# Tuning a minibinder against an HxlR family regulator

The target is a DNA-binding transcriptional regulator of the HxlR family from Actinomycetota, or possibly one domain of it. The site spans helices, a connecting loop and neighbouring strands, where arginines and a lysine lie among aromatic side chains.

Target sequence: MQRTDFGDMACSIARTLDVAGEPWSPLIIRDVWTGIVRFDELQRDLGISRKVLTERLAWLVGHGVLERRQYSERPPRYEYGLTAKGLELTEVLMAISAWGDRWTAGEAGPPVLLRHRACGEHVHAEIRCSHCGELLHGDEVDVVEGPGARP

Starting binder, 92 residues: GRASAAARYEEMTPEQKEFLEDFDDWIVDQIDDFDPLDEDDPLGRLADDVMDLVDEVFGPDDIDEDRFAEAQRGFAALRRMYRRARRRRRRR

A model of the two together, with the target as the first chain:
Amino acid sequence: MQRTDFGDMACSIARTLDVAGEPWSPLIIRDVWTGIVRFDELQRDLGISRKVLTERLAWLVGHGVLERRQYSERPPRYEYGLTAKGLELTEVLMAISAWGDRWTAGEAGPPVLLRHRACGEHVHAEIRCSHCGELLHGDEVDVVEGPGARP
Amino acid sequence: GRASAAARYEEMTPEQKEFLEDFDDWIVDQIDDFDPLDEDDPLGRLADDVMDLVDEVFGPDDIDEDRFAEAQRGFAALRRMYRRARRRRRRR
């Protein structure tokens, strides 16, 4: 029986994709992050069927990425917000956006800029080694078996 | 895509806009009371059918008044079936 080094890394990526990688789910998270938080607003912004939007919102709430927040009792009305877990996924979205800005932006440049509140500058996400702080590139990393690998 | 969907919404009658907003708010309010889109849940099946009808009626083509009336009846039936299910749960 072959050990599953790639399986374990692929499993973590696959588990993340199961939660938030279905079609439209990352864009729903982006919309909520940027203040588009009602069902009707989401439907109009994304242009997807109500069936798909209902399924994705229920899924994201059920997995603790979004929460449904009541803001009126009579009649009951709801908005969606990011949980702490969902907010961390925006860091993944920032990495996706950095790649997309570099490789898919047209002649006009990036469609959206990120401004870091603390320093006031326009920024992009970078991936750094948790041990030495240097930038990580994919050709500088070996994939090895971790403690969660099956025997 | 997004600009096109927003332009279509702005061209709807006030009655059509109100229907969509009411329907969408009702879906969200009820989302915890049934498993949406579960084929074995009668409320889920009806909700799925009515959502499909609403998407078809308010799709890219001009809105047909007979189809809009059908969507209105579908929403009314969905609300009625939901209220009946709640009454049955209270009696138990």

All structures and outcomes here were computed, with each prediction judged at the interface, and none was measured.

## Trial 1: I27N

Ile27, in the binder's second helix, only grazed the target's Thr54. With asparagine there, predicted binding was far weaker than for the starting design. No reliable pose emerged, perhaps because isoleucine supported the binder's own packing.

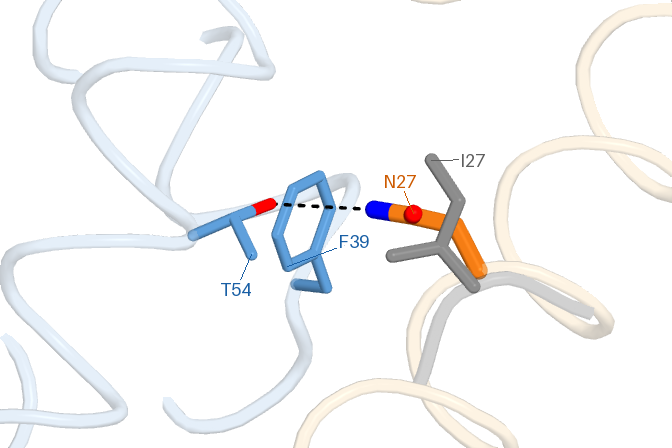
I27N near the target's Phe39 and Thr54, with the old side chain gray, the new one orange and target residues blue. Dashes in these pictures mark polar contacts in a single prediction; the text follows the consensus of the predictions, so the two can differ.

## Trial 2: L20N and E21P

In the same helix, Leu20 brushed the target's Arg50, and Glu21 sat near the like-charged target residue Asp40. The pair was predicted to be strongly deleterious, leaving the complex uncertain. Proline may have disrupted the helix, though the substitutions were not tested separately.

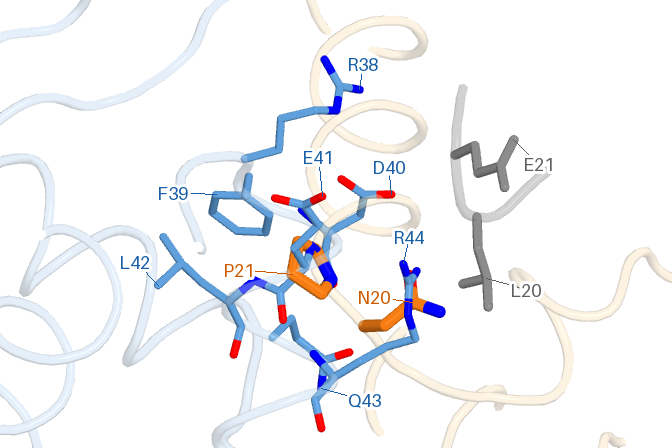
E21P and L20N, laid onto the earlier pose, beside target residues Arg38 through Arg44.

## Trial 3: I31M, L37I and D55Q

Binder Ile31 rested against the target's Thr54, Ala58 and Arg68, and loop residue Leu37 against its Lys51 and Glu55. Asp55, in the third helix, met the target's Ser49 and held its Arg50 by a salt bridge and a backbone hydrogen bond. These substitutions were expected to reduce affinity sharply. No dependable pose remained, and the lost charge was only one possible cause.

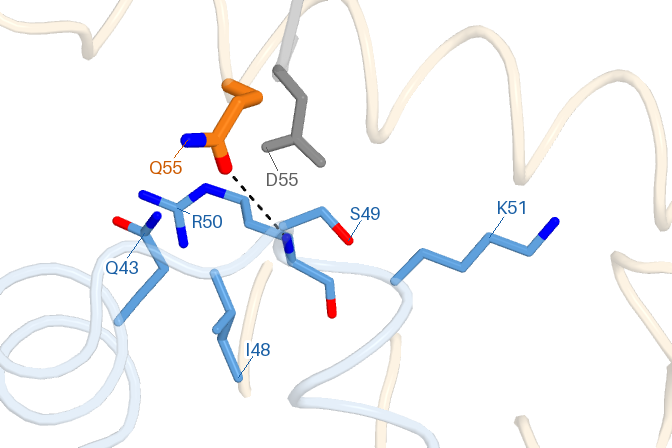
D55Q beside the target's Ser49, Arg50 and Lys51.

## Trial 4: D24T and L37I

Binder Asp24 lay against the target's Phe39 and Asp40 and formed a salt bridge with its Arg50, while Leu37 met the target's Lys51 and Glu55. The variant was predicted to bind much more weakly, and could not be placed with confidence. Threonine cannot make that salt bridge, but L37I may also have contributed.

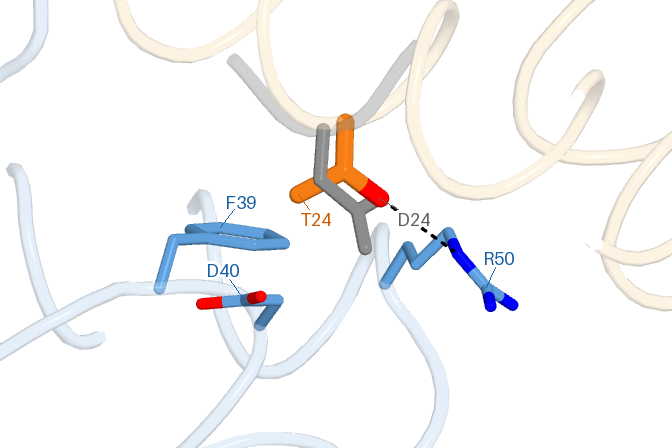
D24T with the target's Phe39, Asp40 and Arg50.

## Trial 5: L20A, D52E and D55I

Binder Leu20 skimmed the target's Arg50, Asp55 gripped it, and Asp52 had no lasting target contact. Predicted binding was far weaker, with no trustworthy pose. Replacing an arginine's acidic partner with a hydrocarbon was a plausible cause, though not an isolated one.

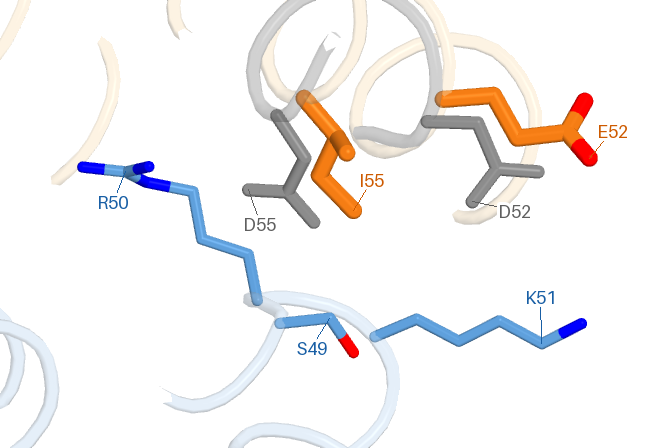
D55I and D52E, laid onto the earlier pose, near the target's Ser49, Arg50 and Lys51.

## Trial 6: F58Q

Phe58, in the binder's third helix, made no consistent contact with the target. Glutamine was predicted to be beneficial, and this became the best design so far. The new amide hydrogen-bonded to the target's Arg50, which a phenyl ring could not do in the same way, and that probably explained the gain.

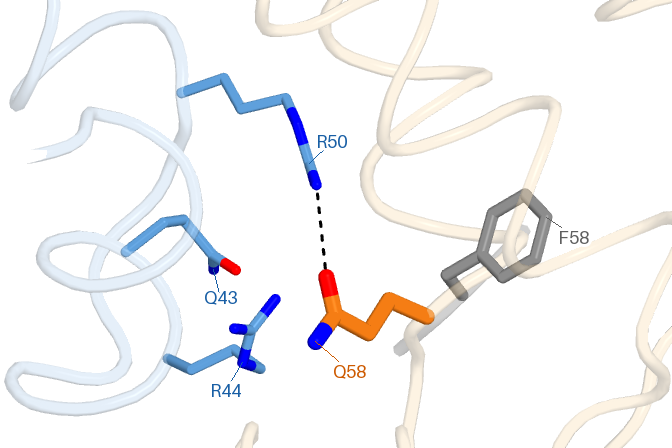
F58Q near the target's Gln43, Arg44 and Arg50.

## Trial 7: V28W

Val28, in the binder's second helix, nestled among the target's Phe39, Arg68, Tyr78 and Tyr80, and its backbone hydrogen-bonded to Arg68. Tryptophan was expected to reduce affinity greatly. The pose became unreliable, suggesting that the large ring did not fit the space valine had filled.

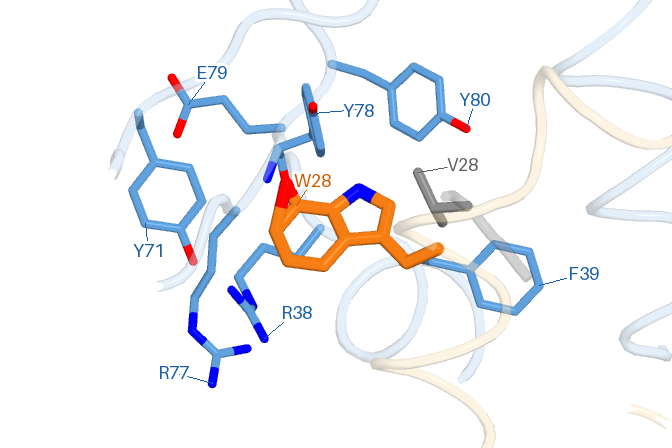
V28W among the target's Phe39, Tyr78 and Tyr80.

## Trial 8: R2P and D62V

Neither binder loop residue, Arg2 or Asp62, steadily touched the target in the best design so far. The substitutions were predicted to be neutral and were not kept. Pro2 only grazed the target's Arg44, Asp45 and Leu46, and Val62 found no partner, so little seemed at stake.

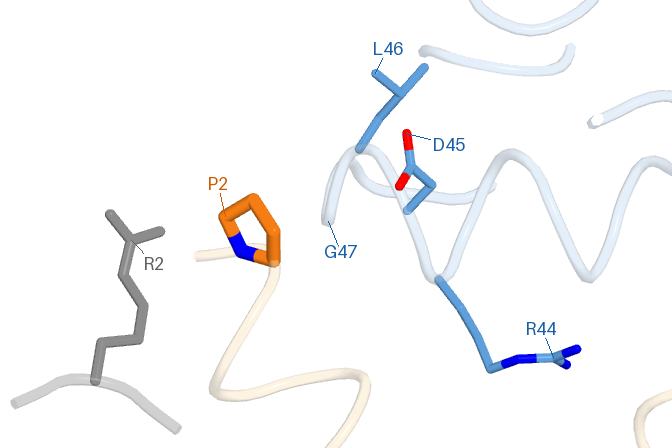
R2P near the target's Arg44, Asp45 and Leu46, with the old binder laid onto the new pose.

## Trial 9: D24Q, I31N and M51T

Binder Asp24 paired with the target's Arg50, Ile31 lay on its Thr54, Ala58 and Arg68, and Met51 leaned on its Arg50 and Lys51. Together the substitutions were predicted to be highly deleterious. No convincing pose was found, perhaps because charge and nonpolar packing were removed at once.

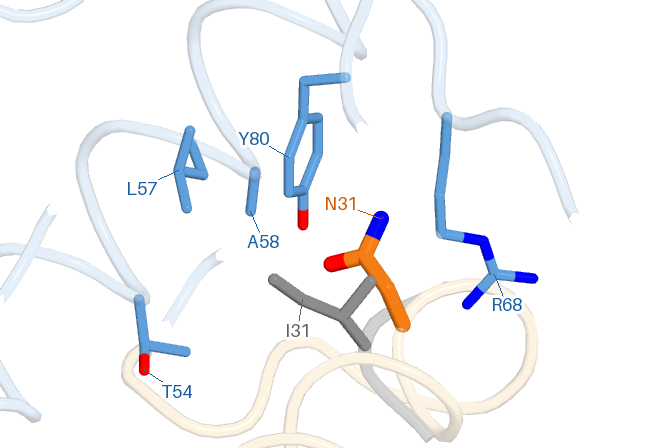
I31N, laid onto the earlier pose, near the target's Thr54, Ala58 and Arg68.

## Trial 10: E21Q and D29A

Binder Glu21 sat near the target's Asp40. Asp29, also in the second helix, touched and hydrogen-bonded to the target's Tyr78, with a backbone bond to its Arg68. Predicted binding was about the same, so neither substitution was kept. Ala29 lost only the Tyr78 hydrogen bond, which therefore looked dispensable. Gln21 brushed the target's Arg77, and binder Asp25 settled against that arginine.

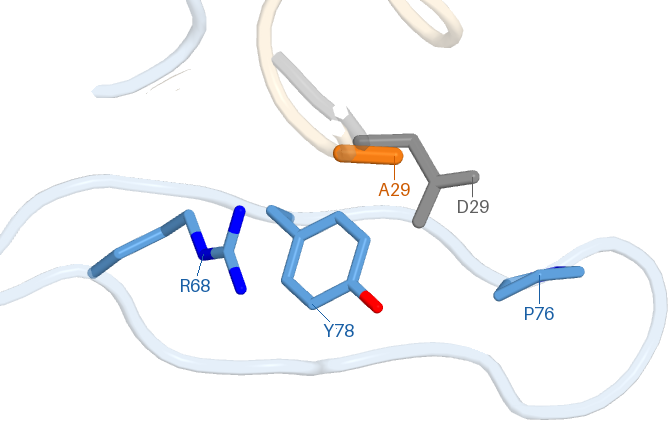
D29A beside the target's Arg68, Pro76 and Tyr78.

## Trial 11: D48N and D62V

Asp48, in the binder's third helix, lay against the target's Lys51 in a salt bridge, while Asp62 had no steady partner. The pair was predicted to be neutral and was set aside. Asn48 stayed against Lys51 and hydrogen-bonded to it, apparently an adequate replacement, and Val62 still made no lasting contact.

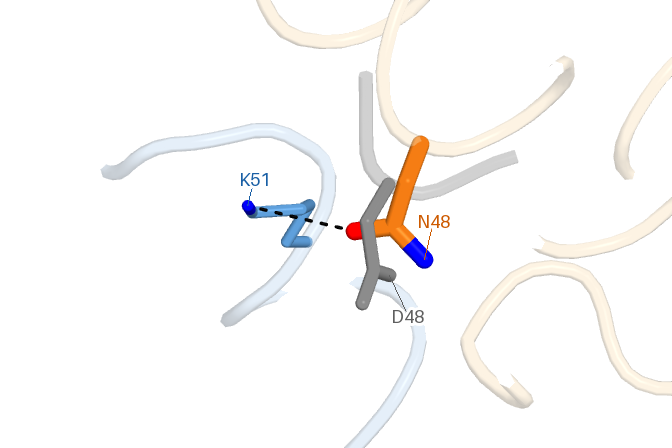
D48N with the target's Lys51.

## Trial 12: D29A and D48N

Binder Asp29 engaged the target's Tyr78 and Arg68, and Asp48 its Lys51. This combination was predicted to bind more tightly, and both substitutions were carried forward.

Ala29 kept only its packing on Tyr78, and Asn48 hydrogen-bonded to Lys51. Binder Asp25 moved against the target's Arg77 but also near its Asp40. Binder Leu37 reached the target's Thr54, while Ile31 lost Thr54 and Ala58. Each substitution had appeared in a neutral pair, and these mixed shifts did not clearly explain the gain.

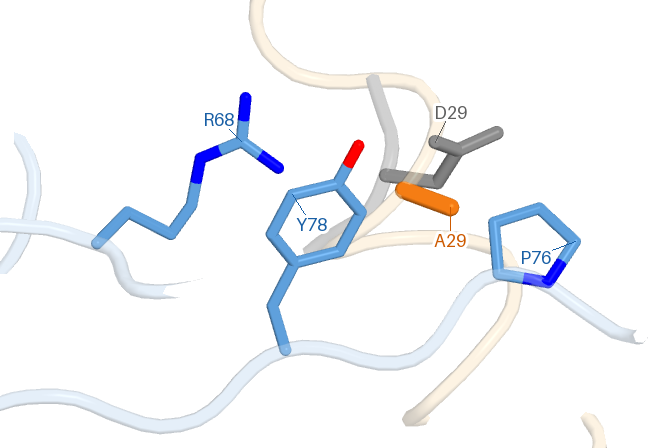
D29A near the target's Arg68, Pro76 and Tyr78.

## Trial 13: A3S, P36A and G44K

Binder Ala3, in the opening loop, and Gly44, in the third helix, had no steady target contacts, and Pro36 just reached the target's Thr54. The trio was expected to enhance affinity, giving a new best design so far.

Ser3 hydrogen-bonded to the backbone of the target's Arg44, and binder Ala6 packed against that residue. Binder Ile31 regained the target's Thr54, Asp35 met its Ala58, and Asp25 left its Asp40, although Leu37 lost its Lys51 and Thr54. Binder Ala36 and Lys44 made no lasting contact but may have steadied their helices, so serine could not take sole credit.

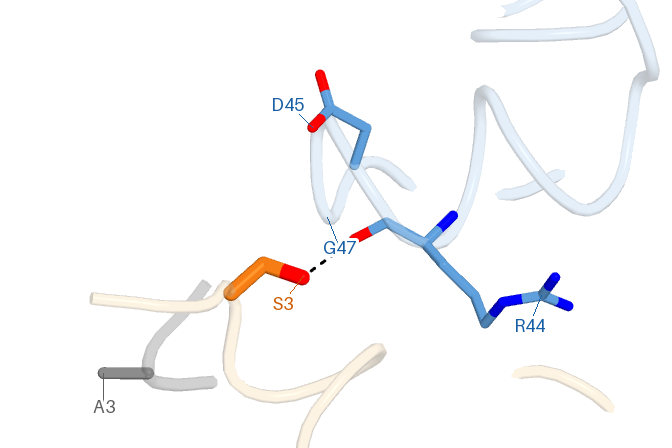
A3S near the target's Arg44, Asp45 and Gly47.

## Trial 14: A5T, E21Q and E65P

Ala5, in the binder's first helix, lightly touched the target's Gln43, Arg44 and Gly47. Glu21 by now formed a salt bridge with the target's Arg77, and Glu65 had no steady partner. Predicted binding hardly changed, and the substitutions were dropped. Thr5 kept the same faint contacts, Pro65 gained none, and Gln21 merely brushed Arg77, suggesting that bridge mattered little.

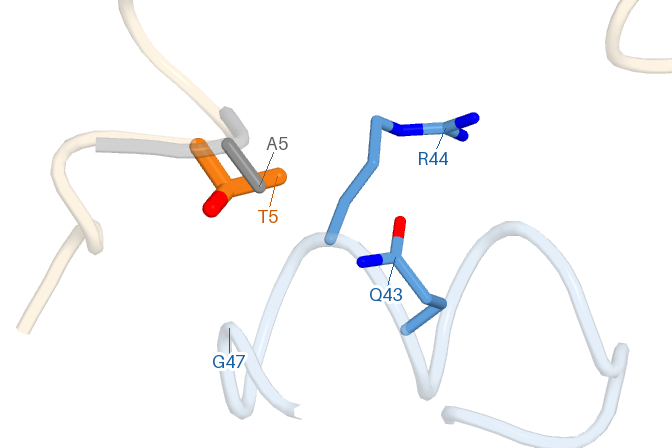
A5T near the target's Gln43, Arg44 and Gly47.

## Trial 15: Q16E and E21Q

Binder Gln16 had no regular target contact, and Glu21 paired with the target's Arg77. The change was predicted to be neutral and was not adopted. Glu16 found no partner, while Gln21 grazed the target's Arg38 and Arg77, again implying that the charge at position 21 was optional.

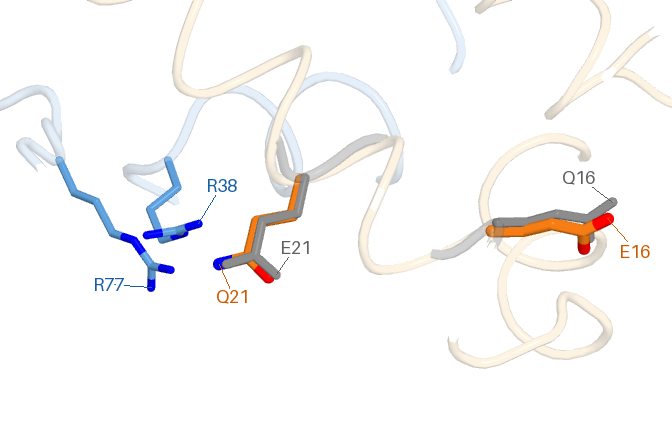
E21Q and Q16E, with the target's Arg38 and Arg77.

## Trial 16: D55E

Binder Asp55 sat against the target's Ser49 and Arg50, binding the arginine's side chain and backbone. With glutamate, predicted binding was far weaker. Yet Glu55 kept all those interactions, and binder Ala29 regained a backbone bond to the target's Arg68. The contacts did not explain the loss, though the longer side chain may have strained the fit.

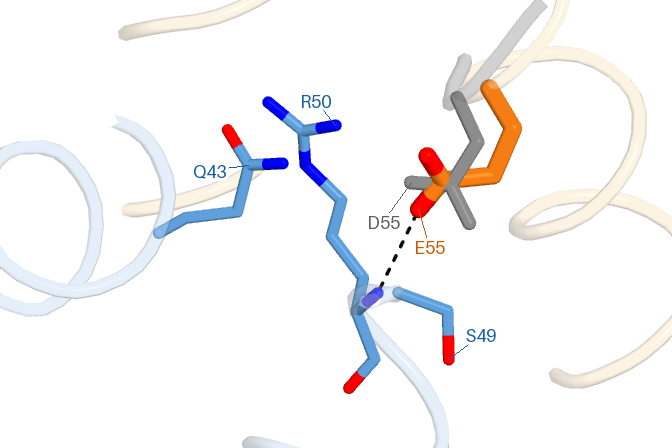
D55E beside the target's Gln43, Ser49 and Arg50.

## Trial 17: A5T, A29W and N48E

Binder Ala5 skimmed the target's Gln43, Arg44 and Gly47, Ala29 rested on its Tyr78, and Asn48 on its Lys51. This variant was predicted to bind more weakly and was not kept.

Trp29 packed against the target's Pro76 and Tyr78, with a backbone bond to its Arg68. Thr5 pressed on the target's Gly47, and Met51 reached its Thr54. However, Glu48, still against Lys51, approached the target's like-charged Glu55, and binder Ser3 and Ala6 lost the target's Arg44. Those costs may have outweighed the added packing.

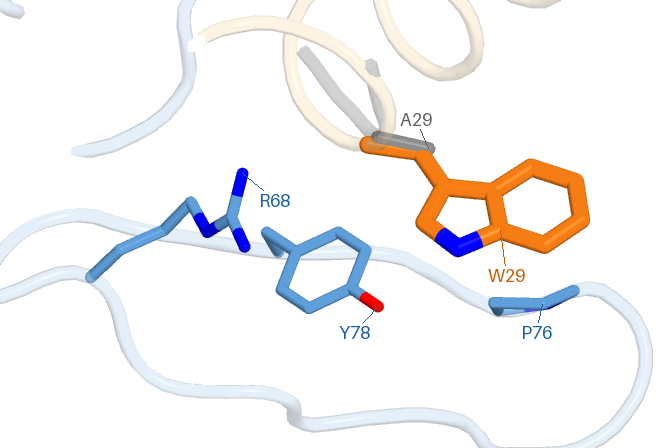
A29W with the target's Arg68, Pro76 and Tyr78.

## The final design

The best design overall came from trial 13 and carried A3S, D29A, P36A, G44K, D48N and F58Q. It was predicted to bind far more tightly than the start, with a confidently modelled interface.

Final sequence: GRSSAAARYEEMTPEQKEFLEDFDDWIVAQIDDFDALDEDDPLKRLANDVMDLVDEVQGPDDIDEDRFAEAQRGFAALRRMYRRARRRRRRR

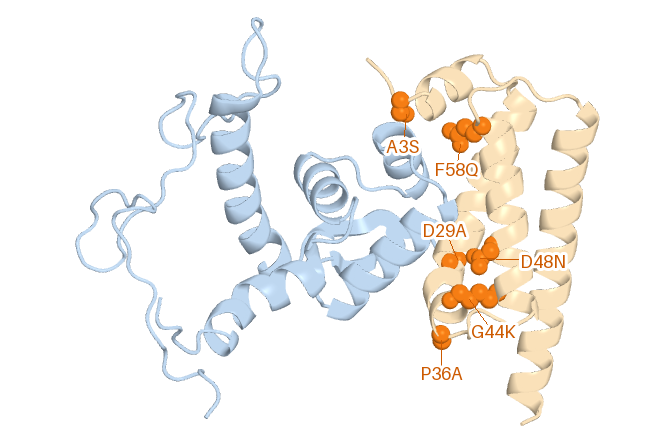
The final complex, with the target pale blue, the binder pale orange and side chains that differ from the start as orange spheres.

## What this target wants

The predictions favor surrounding the target's Arg50. Binder Asp24 and Asp55 supplied charge, Gln58 added a hydrogen bond and also reached the target's Gln43, and Phe23, Met51 and Val54 provided packing. At position 55, they favor aspartate even over glutamate.

They also favor a compact nonpolar residue at binder position 28, against the target's Phe39, Tyr78 and Tyr80, with isoleucines retained at 27 and 31. At the edges, the favored combination had binder Ala29 on the target's Tyr78, Asn48 on its Lys51, Asp25 paired with its Arg77 and Ser3 at its Arg44 backbone. Binder position 21 accepted glutamate or glutamine.

The clearest things to avoid, by prediction, are V28W, I27N and D55E, each very costly alone. Proline at binder position 21, glutamate at 48 and replacements for Asp24 also warrant caution, though these were tried only alongside other substitutions.